Student: The target is nucleoside 2-deoxyribosyltransferase from the Terrabacteria group: MTRVFLSIKYHADERNRARIEAILSALEQNGFTAICIVRDVEQWGRIQFDANELMAHTFAAIDASDLVIVDLTEKGVGVGIEAGYAHAKRIPIVTLAQRGADISTTLQGISRDVIFYNEPGDLALLFAEMKGIKRRESKH

The starting binder is this nanobody: QLQLVESGGGLVQAGGSLRLSCTASGSASAWGWFRQGPGKEREFVAVINLDTGTTYYVDSVKGRFTISRDNAKNTLYLQMNSLKSEDTAVYYCAASWKHNDGIVYWGKGTRVTVSS

The two are predicted to dock like this:
Amino acid sequence: MTRVFLSIKYHADERNRARIEAILSALEQNGFTAICIVRDVEQWGRIQFDANELMAHTFAAIDASDLVIVDLTEKGVGVGIEAGYAHAKRIPIVTLAQRGADISTTLQGISRDVIFYNEPGDLALLFAEMKGIKRRESKH
Amino acid sequence: QLQLVESGGGLVQAGGSLRLSCTASGSASAWGWFRQGPGKEREFVAVINLDTGTTYYVDSVKGRFTISRDNAKNTLYLQMNSLKSEDTAVYYCAASWKHNDGIVYWGKGTRVTVSS
């Protein structure tokens, strides 16, 4: 079962929680095992961590993943750090963005693919095309 | 342009069966069924990846619904058995292509009503 880390900007007032939940649901409906720090480690703010502890959890989750999905509908420093870490670890990256979002050419340059979506409800179908993506094997 | 046309919806009693069809004007990379119940958001039902043949179902329909295809007729099917009142919805066919920049095409929907 392919393990996927979702990298996405989180807002403490939970204003984008529905988008995060829709992306995670679409992944899980396609048979992926999805992890998202805000849902699974912080539990939407119910569990608080020191910054060092949170980043340790974050890097461990990325290390355990076969694929990183980055949603760039909203940019953030944390998303950039997580994507850079995954790239250095040779874990494949797929970038998502809602159509109309201004996405970074830097992230496009390290992504295996870029997927635009109109509505989060489209993602269950779009993620079906990602089946067969595996953790990158050693390159020579 | 790709067109998707659903058919086969209707009124059926609980415990009954129904087969939905979706005919496409072209080929797809992934093809699936979604549904929208009264007052609810559209939800995933089933998908087939046409390159790998892999199928996935939402848990609430596993063992009751079967997605399949007929390539010669360019038609996708959803066989729905052991229908329940909570399966009442408008069912939508949807398709996508790897080379079509993430655009998903949707049918107009076909209504399924399950009466008790």
């Amino acid at each position: 079962m392919t393990r996927v880390f979702l990298s996405i900007k989180y807002h403490a007032d939970e204003r984008n929680r529905a988008r995060i939940e829709a992306i995670l649901s679409a992944l899980e409906q396609n048979g992926f095992t999805a992890i998202c720090i805000v849902r699974d480690v912080e539990q939407w703010g119910r569990i608080q961590f020191d910054a060092n502890e949170l980043m340790a959890h974050t890097f461990a989750a990325i290390d355990a993943s076969d694929l990183v999905i980055v949603d760039l509908t909203e940019k953030g420093v944390g998303v950039g750090i997580e994507a850079g870490y995954a790239h250095a670890k040779r874990i494949p990256i797929v970038t998502l963005a809602q159509r109309g979002a201004d996405i970074s050419t830097t992230l496009q340059g390290i992504s295996r693919d870029v997927i635009f979506y109109n509505e989060p409800g489209d993602l269950a179908l779009l993620f079906a095309e990602m089946k067969g993506i595996k953790r990158r094997e050693s390159k020579h | 342009q790709l067109q998707l046309v659903e058919s086969g919806g209707g009124l059926v009693q609980a415990g009954g069966s129904l087969r939905l069809s979706c005919t496409a004007s072209g080929s797809a990379s992934a093809w699936g069924w979604f549904r929208q119940g009264p007052g609810k958001e559209r939800e995933f039902v089933a998908v087939i990846n046409l390159d790998t043949g892999t199928t996935y179902y939402v848990d609430s329909v596993k063992g009751r619904f079967t997605i399949s295809r007929d390539n010669a007729k360019n038609t996708l099917y959803l066989q729905m058995n052991s229908l329940k009142s909570e399966d009442t919805a408008v069912y939508y066919c949807a398709a996508s292509w790897k080379h079509n920049d993430g655009i998903v095409y949707w049918g107009k929907g076909t209504r399924v009503t399950v009466s008790s």

Where do they meet?

Tutor: Mainly along the target's helical stretch from D122 to K131, where nonpolar A124, L125, L126 and A128 lie between acidic D122 and E129. Target Q29, N30, G31 and R99 also take part. Numbering runs sequentially along each chain, without an antibody scheme. Every structure and outcome here comes from a computed assessment of the interface, not from measurement. Each round is compared with the template, meaning the best design so far.

Student: The first round is S96M. Binder S96 hydrogen-bonds to target E129. What does methionine do?

Tutor: The modelled interaction gets much weaker, and the binder has no reliable placement. Methionine lacks serine's hydroxyl, so losing that bond is a plausible cause.

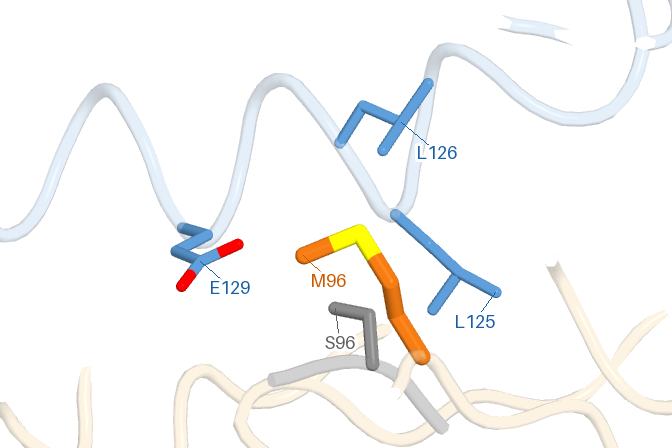
S96M near target L125, L126 and E129, with the old side chain gray, the new one orange and target residues blue. In every panel, a dashed line is a polar contact in that particular model; a bond that most other predictions lack is treated as absent in the text.

Student: What about W97R/I103W? Binder W97 only grazes target E129, as binder I103 does target R99.

Tutor: This is a far poorer predicted binder, with no dependable contacts to read. Arginine might seem to suit a nearby glutamate, but its effect cannot be separated from that of the bulky new tryptophan.

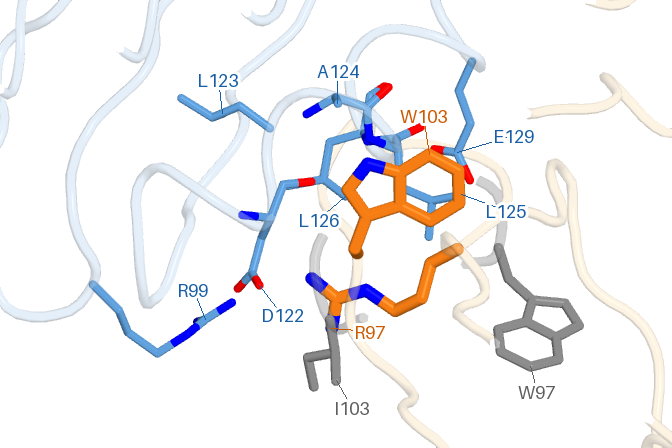
W97R/I103W laid onto the template's pose, near target R99, D122, L125, L126 and E129.

Student: Binder V47 rests against target A128. How does V47F fare?

Tutor: It weakens the modelled interaction and leaves the pose uncertain. A contact with alanine lies close to the helix backbone, probably leaving little room for a ring.

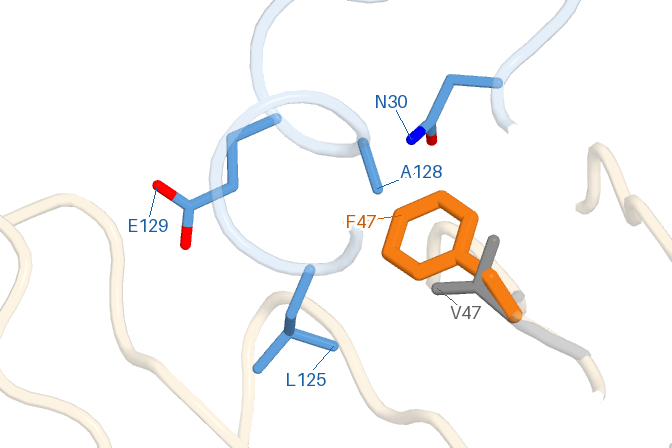
V47F overlaid on the template's pose, with target N30, L125, A128 and E129.

Student: Next is Y56H/D101G. Binder Y56 lies against target N30, G31 and K131, hydrogen-bonding to the lysine, while binder D101 bonds through its backbone to target R99.

Tutor: The pair gives a better predicted binder and becomes the template. H56 still touches target N30 and K131, and now hydrogen-bonds to the N30 backbone. G101 keeps the bond to target R99, which needs no side chain. The smaller ring may fit better, or glycine may let the loop relax, but neither replacement is tested alone.

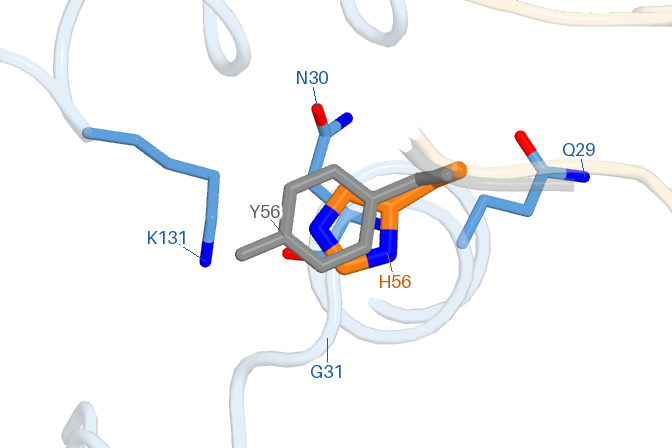
Y56H beside target Q29, N30, G31 and K131.

Student: In this template, binder V47 touches both L125 and A128 of the target. What happens with V47W?

Tutor: Predicted binding falls sharply, and no trustworthy pose emerges. Together with phenylalanine, this suggests a space that suits a compact nonpolar group and cannot take an aromatic one.

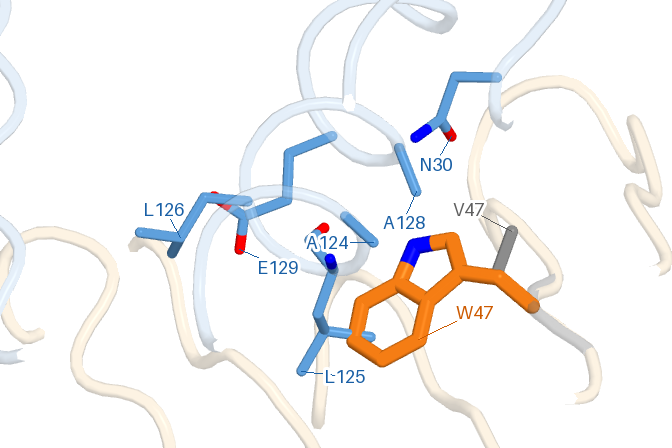
V47W superimposed on the template's pose, near target N30, A124, L125 and A128.

Student: And S96R/G102V? Binder S96 touches target L125 and bonds to E129, while binder G102 just brushes target R99, F116 and L126.

Tutor: The modelled interaction is far weaker, with no clear arrangement of the partners. Arginine complements glutamate in charge but may be too long to stand in for serine. Valine could also restrict a loop that glycine keeps flexible.

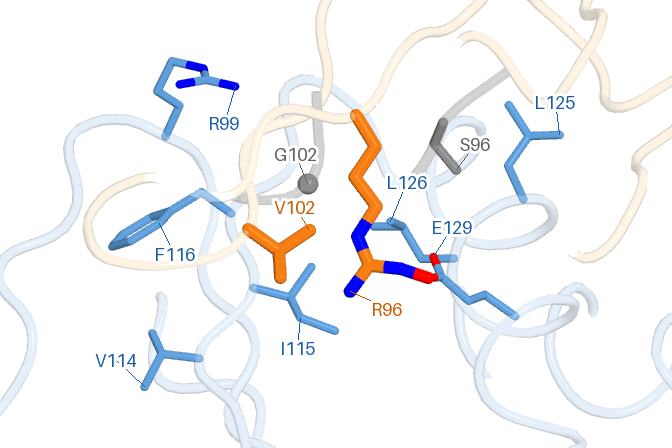
S96R/G102V with target R99, F116, L125, L126 and E129.

Student: Then comes H56T/G102I. Binder H56 contacts target N30 and K131, and G102 has those same light contacts.

Tutor: That makes a poorer predicted binder, and the pose moves. T56 touches target K131 and G132 but lacks the bond to N30. I102 meets target I115 and makes backbone bonds to F116 and N118. Among other changes, binder R42 gains a bond to target Q29, while binder N49 loses its bond to the target's A128 backbone. The gains apparently fail to offset the losses.

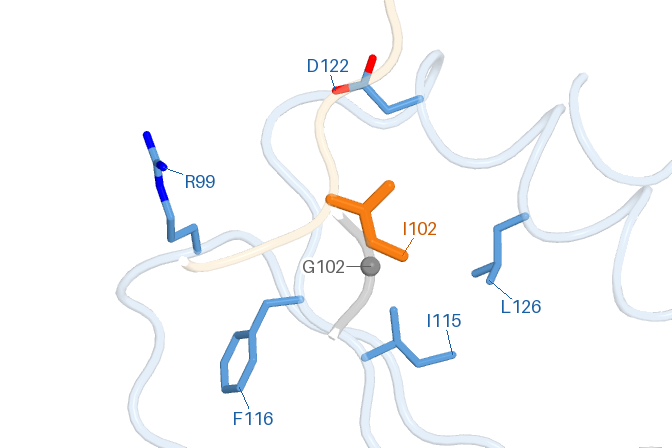
G102I near target R99, I115, F116, D122 and L126.

Student: Binder W31 hardly reaches target L125. What does W31M do?

Tutor: The modelled interaction gets much stronger, so M31 joins the template. It too only skims target L125. Binder A30 gains contact with target E129, and binder H56 loses contact with target K131. These small changes don't explain so large an effect, though a slimmer side chain may help its neighbours settle.

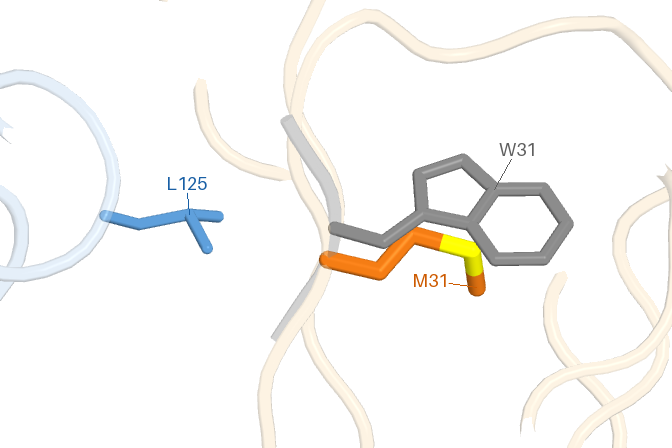
W31M beside target L125.

Student: Binder A30 now sits against target L125, A128 and E129. How about A30L?

Tutor: It is a much poorer predicted binder. Leucine touches target L125, L126 and A128, but not E129. Binder S96 also loses contact with target L125, and binder K98 loses a backbone bond to target E129. The extra bulk probably holds that neighbouring loop off the helix.

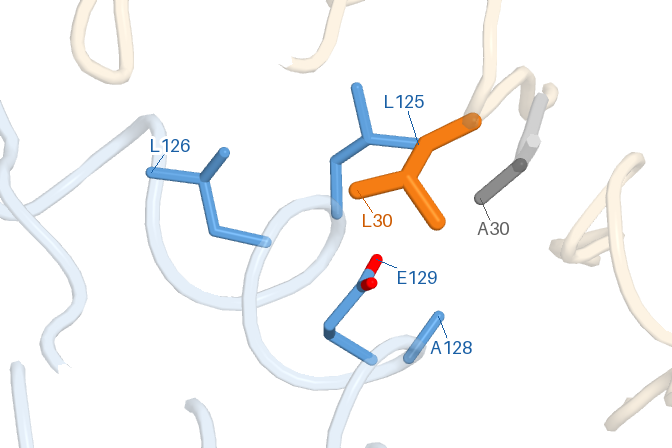
A30L with target L125, L126, A128 and E129.

Student: A30R/W97D replaces the same alanine, along with the binder tryptophan that grazes target E129. What follows?

Tutor: A large drop in predicted binding, without a reliable pose. Arginine may crowd the helix and aspartate may repel target E129, but the round cannot tell these apart.

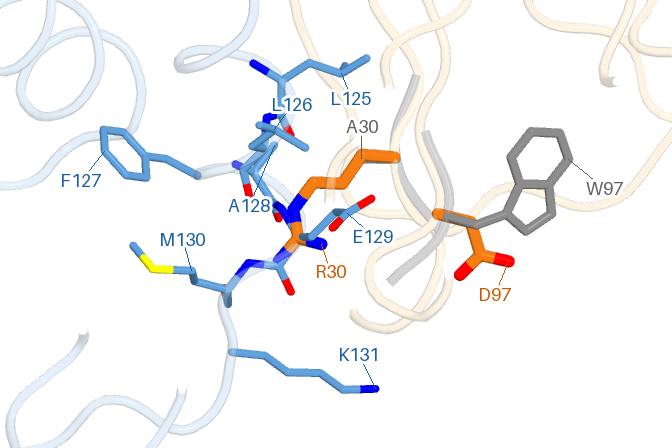
A30R/W97D laid onto the template's pose, along target L125 through K131.

Student: What about H56Y/S96A? Binder H56 touches target Q29 and N30 and bonds to the N30 backbone. Binder S96 still touches target L125 and bonds to E129.

Tutor: The modelled interaction weakens greatly. Y56 keeps the histidine's contacts and adds target G31 and K131, including a hydrogen bond to the lysine. A96 stays against target L125 but cannot bond to E129. The missing hydroxyl is the likelier cause, given the other replacements of S96, although tyrosine may contribute.

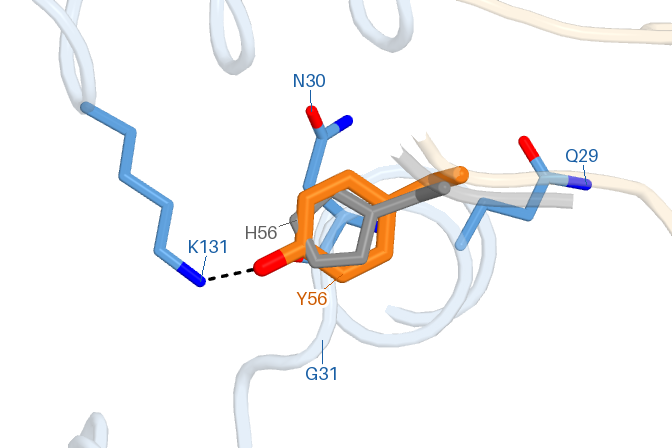
H56Y beside target Q29, N30, G31 and K131.

Student: Binder M31 and A95 each make only glancing contact with target L125. How does M31L/A95W do?

Tutor: It is a far poorer predicted binder whose placement is unresolved. Little contact need not mean spare room, so tryptophan may disturb the binder's own packing. Branched leucine could also fit less well than methionine.

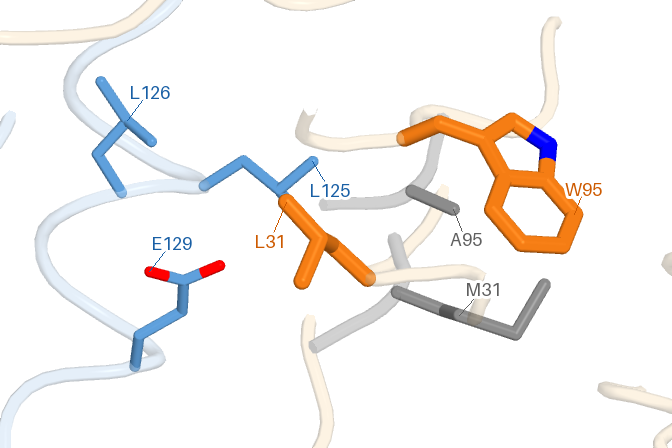
M31L/A95W overlaid on the template's pose, with target L125, L126 and E129.

Student: And A30Y, at the binder alanine facing target L125, A128 and E129?

Tutor: Predicted binding is much weaker, and no dependable pose is found. Every larger residue tried here, alone or paired, fits the idea that this position has very little room.

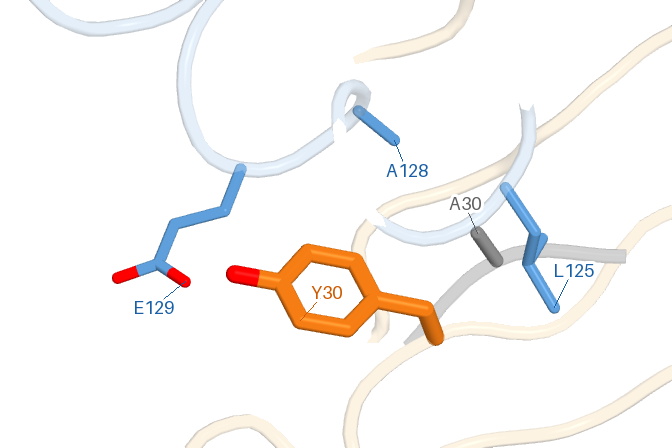
A30Y superimposed on the template's pose, near target L125, A128 and E129.

Student: S96M returns on the current template, where the serine touches target L125 and bonds to E129. What happens here?

Tutor: Again the modelled interaction gets much weaker, but now the contacts are readable. Methionine lies against target L125, L126 and E129 without the hydrogen bond. Binder F34 gains target L125, while binder A30 loses its hold on the helix. Added nonpolar contact seems a poor substitute for a short, well-placed polar group.

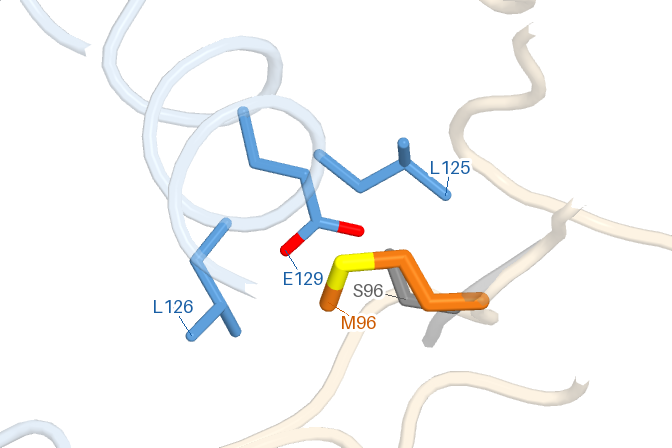
S96M with target L125, L126 and E129.

Student: Binder V104 nestles against target D122, L125 and L126. What does V104I do?

Tutor: It gives a better predicted binder and is carried forward. Isoleucine touches the same residues. Binder F34 trades target A124 for D122 and L125, and binder R42 forms a salt bridge with target D122, although binder A30 loses target L125 and A128. One extra carbon probably adjusts the fit while preserving valine's branched, nonpolar character.

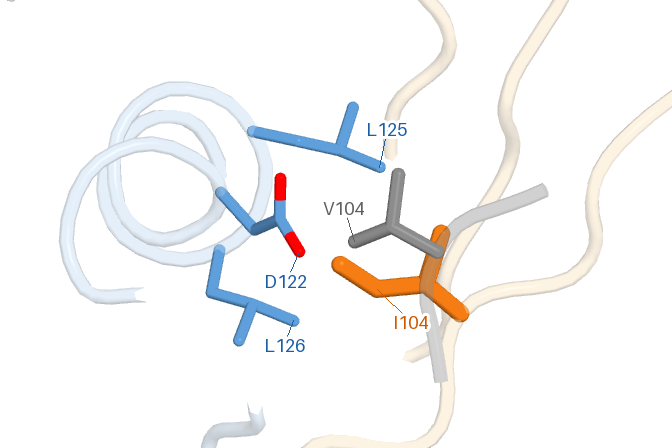
V104I against target D122, L125 and L126.

Student: And I103V, where the binder's isoleucine only brushes target R99?

Tutor: The modelled interaction is essentially unchanged, so the template keeps I103. Valine lightly touches target R99 and L126, suggesting that the removed carbon does little at the interface.

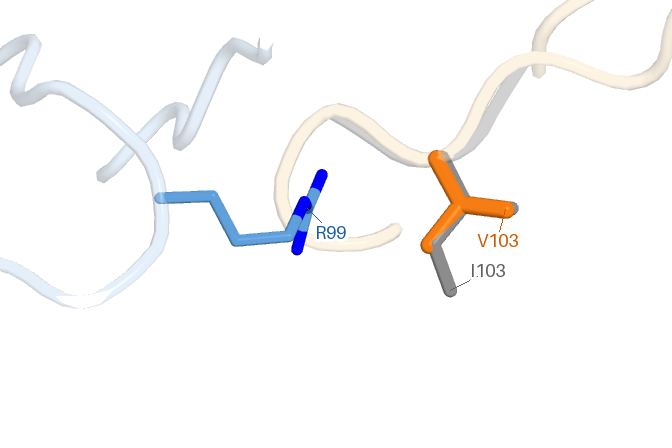
I103V beside target R99.

Student: Which design ranks highest overall?

Tutor: The one carrying W31M/Y56H/D101G/V104I, a far better predicted binder than the start, with a confidently modelled interface: QLQLVESGGGLVQAGGSLRLSCTASGSASAMGWFRQGPGKEREFVAVINLDTGTTHYVDSVKGRFTISRDNAKNTLYLQMNSLKSEDTAVYYCAASWKHNGGIIYWGKGTRVTVSS

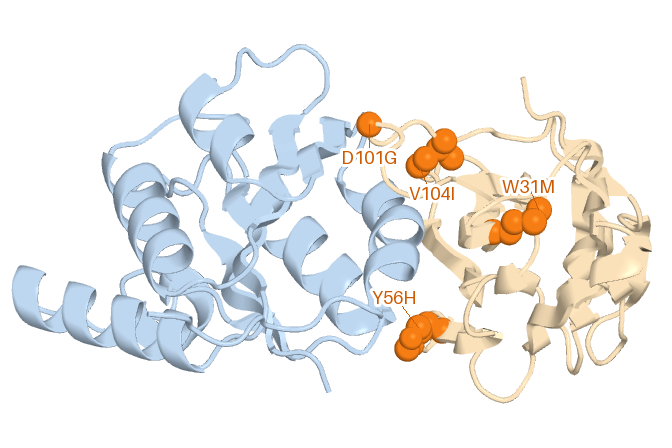
The final complex, with the target pale blue, the binder pale orange and side chains that differ from the start as orange spheres.

Student: So what does this target want from a binder?

Tutor: The predictions favor closely fitted nonpolar contact with the target helix around A124, L125, L126 and A128, supplied by binder F34, F44, V47 and I104. Polar partners flank that patch. Binder R42 pairs with target D122, which binder W106 also touches, while the binder's S96 hydroxyl and W97 backbone bond to target E129.

Backbone bonds feature elsewhere too. Binder N49 reaches the target backbone at A128, and binder H56 does so at Q29 and N30. The backbones of binder G101 and G102 bond to target F116 and R99 respectively, beside a bond from binder H99 to target D113.

On the binder, the predictions favor small alanine at 30, methionine over tryptophan at 31, compact valine at 47, serine at 96 and isoleucine over valine at 104. H56 and G101 are supported as a pair. They disfavor bulk at 30, aromatic rings at 47 and giving up the hydroxyl at 96, even when the replacement touches more of the target.